# Substitutions in a nanobody against an ADP-ribosylglycohydrolase family protein

Target, an ADP-ribosylglycohydrolase family protein from Paenibacillus alginolyticus: MAWREASNSHVKNGIYGEMCVSAMMAAAAVTADIETIVIAGLTEIPEKSRLAEDIYRIIAWKKETISWEDAIDRIHQQYDEESPLHWCHTNANAMIVALGFLFEINP

Starting nanobody, numbered sequentially along its chain: QVQLQESGGGLVAAGGSLRLSCAASGNSIRLYDLGWYRQAPGKERELVASILFTGSTKYADSVKGRFTISRDNAKNTVYLAMASLKPEDTAVYYCAATDYLNIGLSLDYEEAYEYWGQGTQVTVSS

Backbone model:
Amino acid sequence: MAWREASNSHVKNGIYGEMCVSAMMAAAAVTADIETIVIAGLTEIPEKSRLAEDIYRIIAWKKETISWEDAIDRIHQQYDEESPLHWCHTNANAMIVALGFLFEINP
Amino acid sequence: QVQLQESGGGLVAAGGSLRLSCAASGNSIRLYDLGWYRQAPGKERELVASILFTGSTKYADSVKGRFTISRDNAKNTVYLAMASLKPEDTAVYYCAATDYLNIGLSLDYEEAYEYWGQGTQVTVSS
């Protein structure tokens, strides 16, 4: 029971990360409006989820004029602290994709 | 769309304190960034403090350590607690707001803010 519930939770979190990225990429194929692209990703995930909070943090960093290099370093620091959890890689990928759109850098 | 109304201004002696309030209506401020600006006679309007939808704050150097911006999303209100007031703090204080996804300009620029209150006068006597 506990293993199965933990495994299901990791799978759900990974799926939300993939859905978020897929939605942002799909929106980017049809619009250059960054706000629309990021909203498309956010609508695929629970509003109160850790992933939503992570994306909110990147939006805040953009507004605080944090450089994209510093933002990448912050994401890597968070990833290193959570590295024993495999699903953290999909969250980090979603954060990096959102950062790329918000800071307007090529992947 | 949000409407903003400031209150709490007035006359206060140097070294005194005031607390400004900015009540929002028409929409929740939960996903809005808020700021306080001030404009003294004959001067350009300047940023005093800002608070992001995440709660992160920023202050003008001239008010650091003396002013505190805060928000209460449940009351749909943003505050500016002002302490150790100086005559140079005399100004009309404005509340401003913008959607959290309006990322085109830094919040240091007043042009980044979409919605503005009417202002409240703060006068600090020497």

All structures and binding outcomes here are computed predictions, and none has been measured experimentally.

## The helical face beneath CDR2 and CDR3

In the starting binder, our baseline, F53 rests on target Y56 and I59, and S56 hydrogen-bonds to target E64. Does F53Y/S56K gain or lose predicted affinity?

It loses a great deal, and no reliable binding pose emerges. Tyrosine's hydroxyl may suit the nonpolar contact poorly, or lysine may be too long to replace serine's bond.

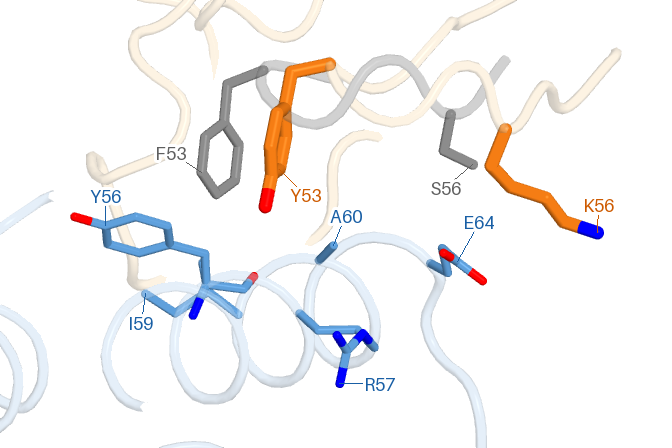
F53Y/S56K near target Y56, I59 and E64, with old side chains gray, new ones orange and target residues blue. In every panel, a dashed line is a polar contact in that particular model; the text counts only contacts that most of the models share.

The binder's L101, in CDR3, lies against target E35, I39 and I59. Is L101Y predicted to improve on the baseline?

No, it is a step backward, with no convincing placement on the target. A rigid aromatic ring is probably too bulky for this largely aliphatic site.

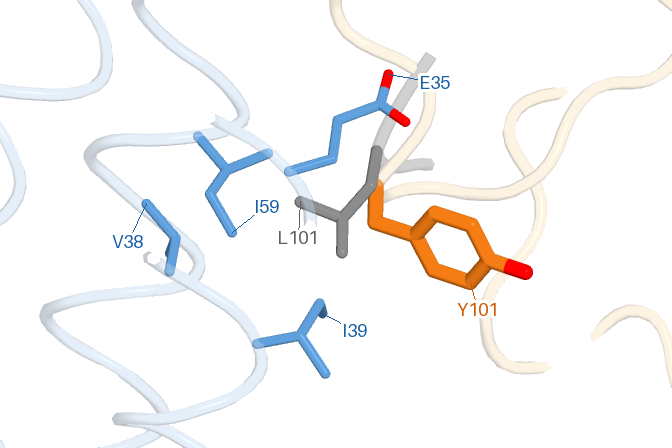
L101Y beside target E35, V38, I39 and I59.

Binder L52 contacts target A60, K63 and E64, while T98 only grazes K63. Could L52R/T98A cost the binder some of its modelled grip?

Yes, the grip loosens sharply and the pose becomes uncertain. Arginine may bring unwelcome bulk and positive charge beside K63, though T98A could also disturb the base of CDR3.

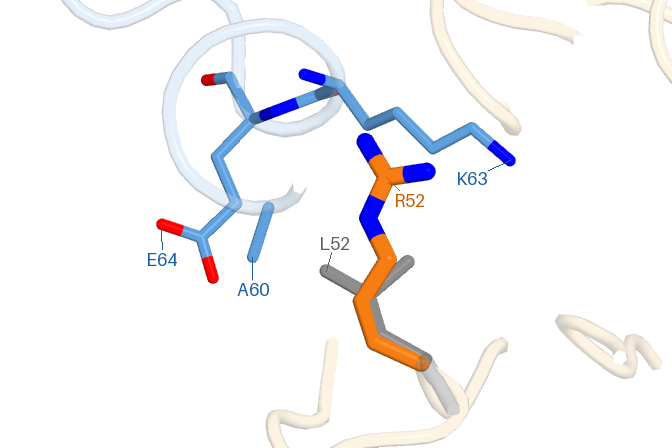
L52R, overlaid on the baseline pose, near target A60, K63 and E64.

Binder F53 covers target Y56 and I59, and I103 touches target I34 and K63. Would F53I/I103S be expected to give a better binder?

No, a much worse one, without a dependable pose. Both substitutions shrink hydrophobic side chains, so lost packing is a plausible cause, though their shares cannot be separated.

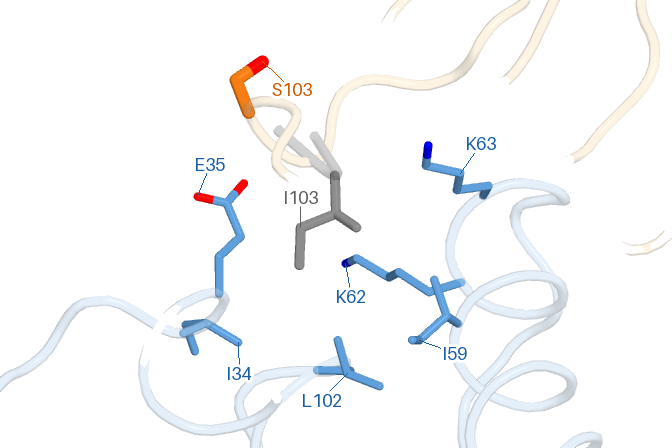
I103S, overlaid on the baseline pose, near target I34, E35 and K63.

Binder L101 sits on target E35, I39 and I59, while S106 just brushes target T65. Does L101I/S106P make predicted binding less effective?

No, more effective, and this variant becomes the baseline. I101 keeps leucine's partners and P106 settles against T65. Binder N102 also gains a backbone hydrogen bond to target K63, and I103 reaches target E35. Branched isoleucine and rigid proline may together hold CDR3 in a better-fitting shape.

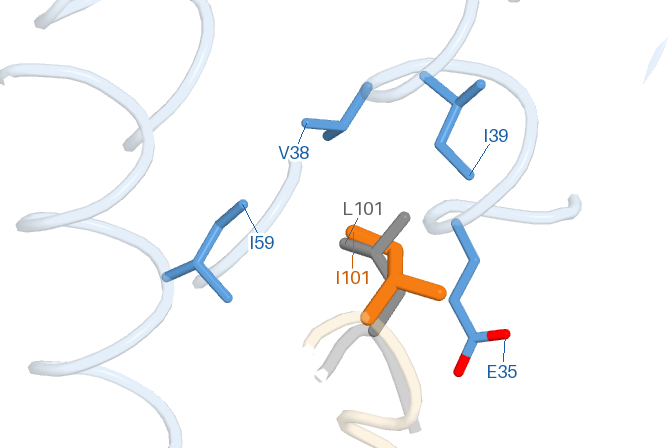
L101I beside target E35, V38, I39 and I59.

## Around the target's K63 and E64

Binder L107 leans on target K63, and their backbones share a hydrogen bond. Does L107Q raise or lower predicted affinity?

Neither, so the baseline stays. Q107 hardly meets K63, while binder T54 picks up target A60. That gain may offset the loss, or the contact at 107 may be dispensable.

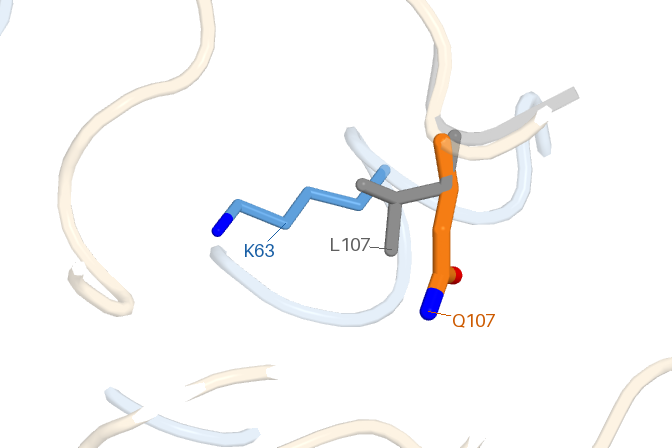
L107Q beside target K63.

Binder L52 now touches target A60 and E64. I103 nestles among target I34, E35, K63 and L102, with a backbone hydrogen bond to E35. Is L52Y/I103Y a predicted improvement?

No, it is a setback, and no trustworthy pose is found. Either tyrosine could overfill a space that suits a smaller aliphatic side chain.

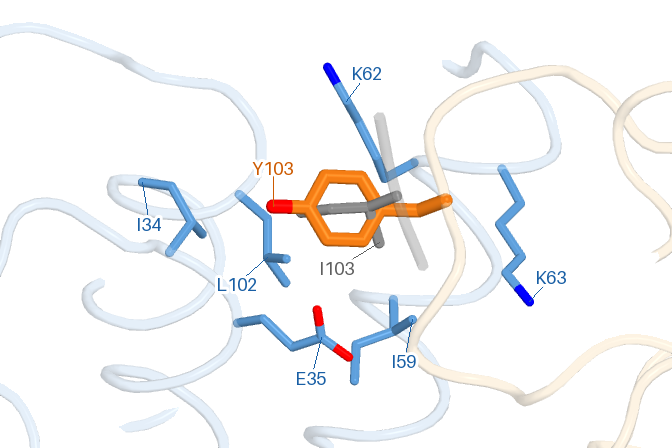
I103Y among target I34, E35, K63 and L102.

In CDR2, T54 touches target Y56, and S56 hydrogen-bonds to target E64. Could T54V/S56H weaken the modelled grip?

No, the grip tightens, and both substitutions enter the baseline. V54 contacts Y56 and A60, H56 both bonds to and lies against E64, and binder Y100 reaches target L42. The pair probably helps by burying more surface while preserving the polar link.

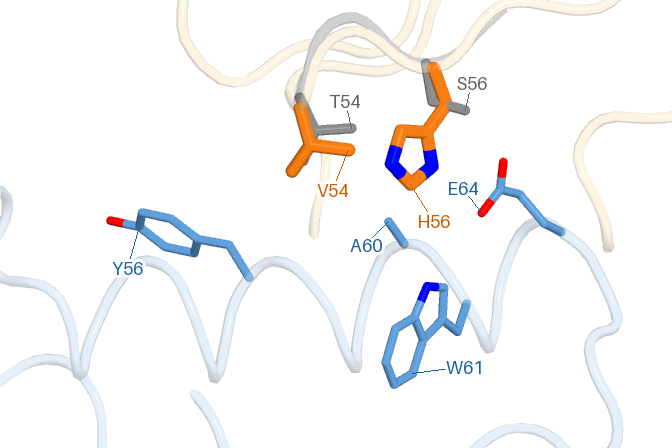
T54V/S56H near target Y56, A60, W61 and E64.

Binder L105 has no lasting contact with the target. Would L105Y be expected to give a better binder?

Yes, and it is carried forward. Y105 makes no lasting contact either, while binder I103 gains target K62 and V54 loses target A60. These contacts do not explain the improvement, which may come indirectly through the shape of CDR3.

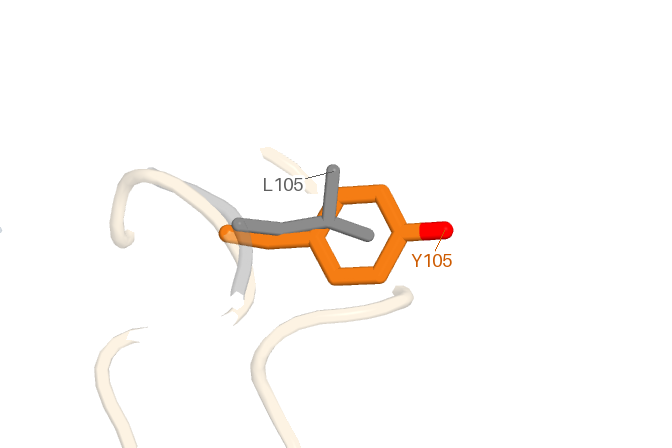
L105Y, with no target residue close enough to be drawn.

Binder P106 rests on target T65, and L107 holds target K63 through packing and a backbone hydrogen bond. Does P106L/L107M make predicted binding less effective?

Yes, far less, leaving no credible pose. Since position 107 tolerates glutamine, losing proline's restraint on the loop is the likelier cause, although this pair cannot establish it.

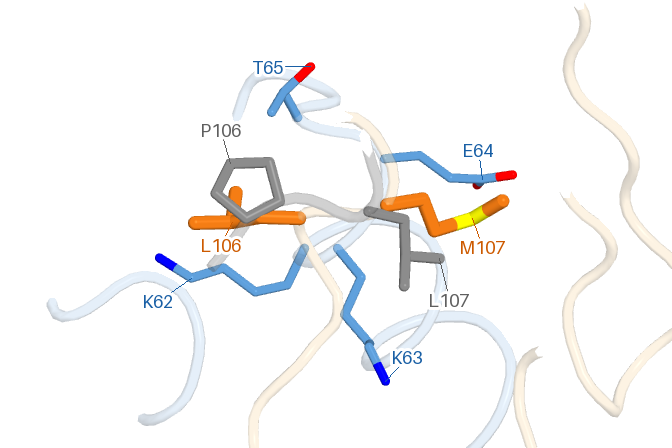
P106L/L107M, overlaid on the baseline pose, along target K62, K63, E64 and T65.

## The target's E64 and hydrophobic patch

Binder H56 bonds to and lies against target E64, while I101 contacts target E35, I39 and I59. Does H56G/I101L gain or lose predicted affinity?

It loses heavily. G56 has no sustained contact, L101 keeps only I39 and I59, and binder I103 lets go of target K62. Glycine cannot supply a side-chain bond to E64, and the return to leucine may add to the loss.

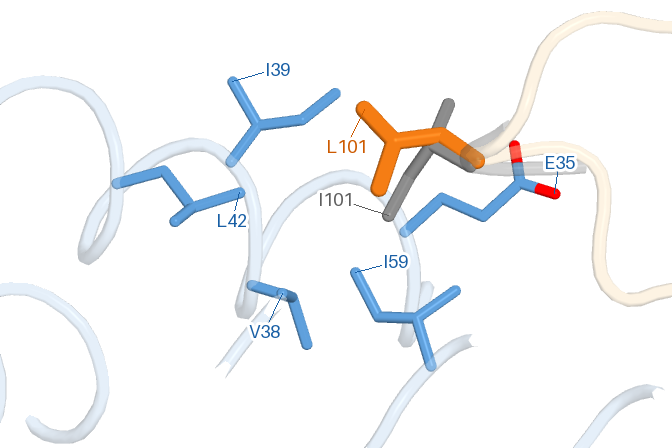
I101L beside target E35, V38, I39, L42 and I59.

Binder Y100 spans target L42, Y56 and I59 and makes a backbone hydrogen bond to K63, while H56 engages target E64. Is H56G/Y100P predicted to improve on the baseline?

No, it is a large step backward. G56 scarcely reaches E64, and P100 retains only Y56 and the backbone bond. Also gone are binder R30's salt bridge to target E47, D99's backbone bond to K63 and I103's contact with K62. Removing two rings probably unsettles the wider interface.

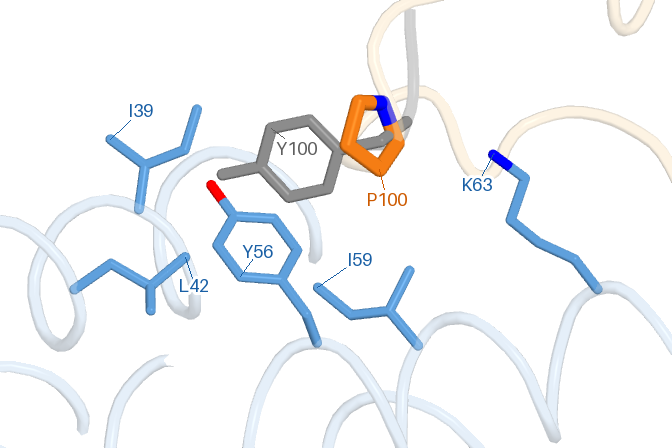
Y100P near target I39, L42, Y56, I59 and K63.

With binder H56 still on target E64 and I101 on target E35, I39 and I59, could H56N/I101N cost some modelled grip?

Yes, much of it, and the pose is no longer reliable. Asparagine at 101 would put a polar amide against hydrophobic side chains, a likely penalty, though H56N may contribute too.

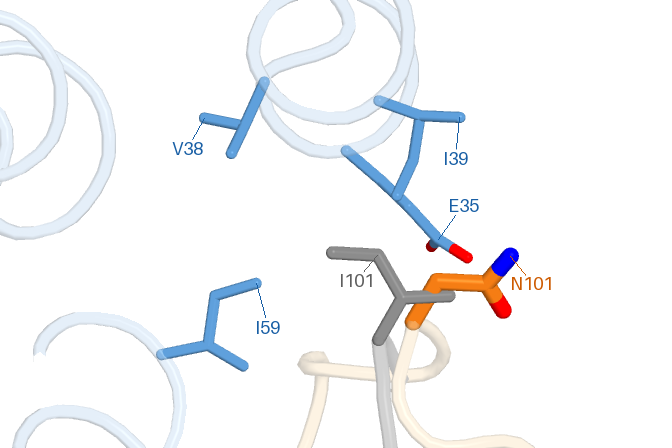
I101N beside target E35, V38, I39 and I59.

## The loops facing target E47, Y56 and K63

In CDR1, L31 only skims target E47, while L107 in CDR3 packs and backbone-bonds with target K63. Would L31T/L107P be expected to give a better binder?

No, a far worse one, with no well-defined pose. Proline lacks a backbone NH and restricts the chain, so it may distort the stretch facing K63. The effect of L31T alone is unknown.

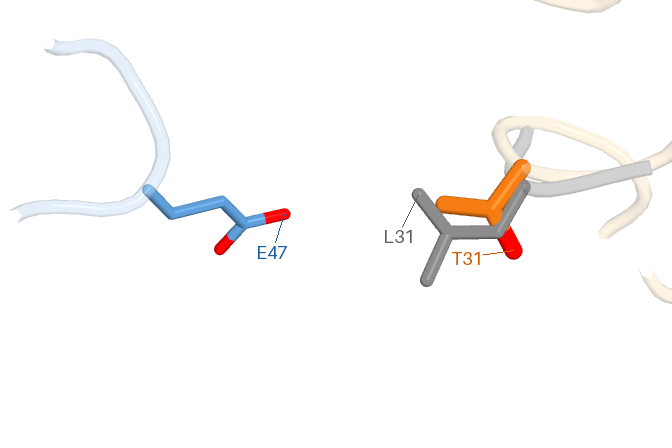
L31T, overlaid on the baseline pose, near target E47.

Binder D99 and L107 each make a backbone hydrogen bond with target K63, and L107 also presses against it. Does D99N/L107I make predicted binding less effective?

No, more effective, and the baseline takes both substitutions. N99 and I107 make the same contacts as their predecessors, so the reason is unclear. Removing a charge or adding a branch near the backbone might steady the loop.

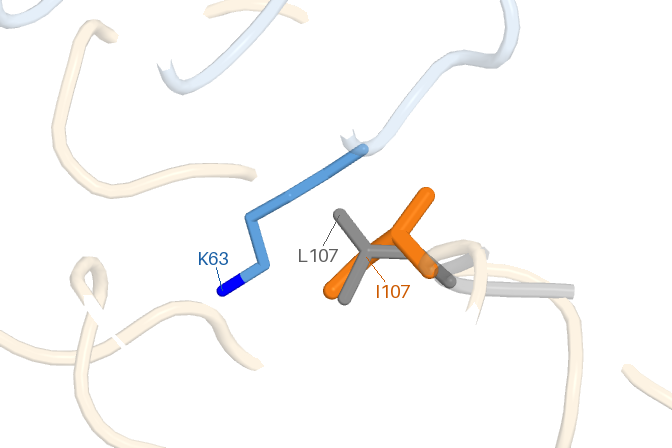
L107I beside target K63.

Binder L52 touches target A60 and E64, while Y100 covers target Y56 and I59 and backbone-bonds to K63. Does L52M/Y100L raise or lower predicted affinity?

It lowers it greatly, so the baseline stands. M52 adds target K63 and binder L31 gains target Y56, but L100 loses I59 while keeping Y56 and the backbone bond. Proline at 100 loses I59 too, suggesting that tyrosine's reach matters, although neither is tested alone.

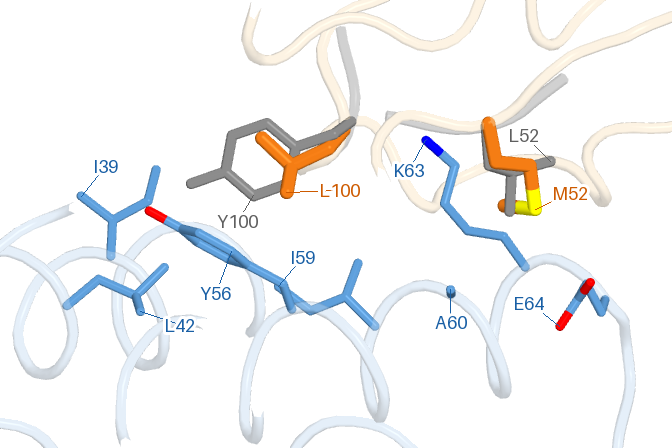
L52M/Y100L near target Y56, I59, A60, K63 and E64.

## The whole interface

The best design carries T54V/S56H/D99N/L101I/L105Y/S106P/L107I. It has a confidently modelled interface and is predicted to bind far better than the starting nanobody.

Its sequence: QVQLQESGGGLVAAGGSLRLSCAASGNSIRLYDLGWYRQAPGKERELVASILFVGHTKYADSVKGRFTISRDNAKNTVYLAMASLKPEDTAVYYCAATNYINIGYPIDYEEAYEYWGQGTQVTVSS

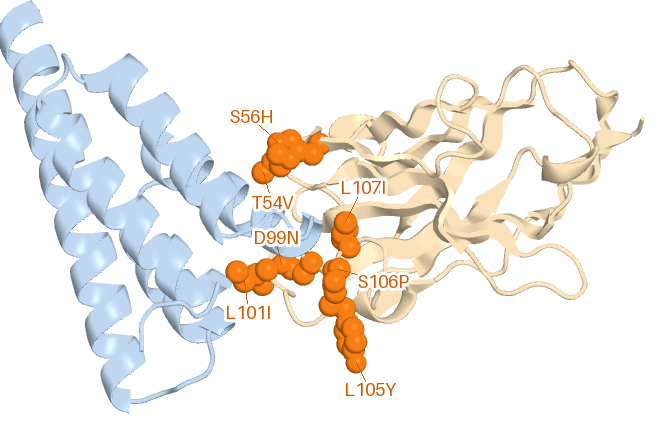
The final complex, with the target pale blue, the binder pale orange and side chains that differ from the start as orange spheres.

The predictions favor hydrophobic cover for the target's helices: binder I101 on V38, I39 and I59, I103 on I34 and L102, L52 on A60, and F53, V54 and Y100 on Y56. Aliphatic side chains appear to suit binder positions 52, 101 and 103, and aromatic rings 53 and 100. Most of this evidence comes from paired substitutions, so individual preferences remain inferences.

Target K63 is the polar hub, with backbone hydrogen bonds involving binder N99, Y100, N102 and I107 and a salt bridge to D33. That bridge and the one from binder R30 to target E47 are present in both the starting and final designs, but neither binder residue is varied. The predictions also favor histidine at binder 56 to bond with and cover target E64, proline at 106 against target T65, and tyrosine at 105 despite its lack of steady contact.

They argue against tyrosine at binder 101 and, less certainly, against bulky or polar replacements at 52 and 103, polar asparagine at 101, smaller residues at 53 and 100, glycine at 56 and proline at 107.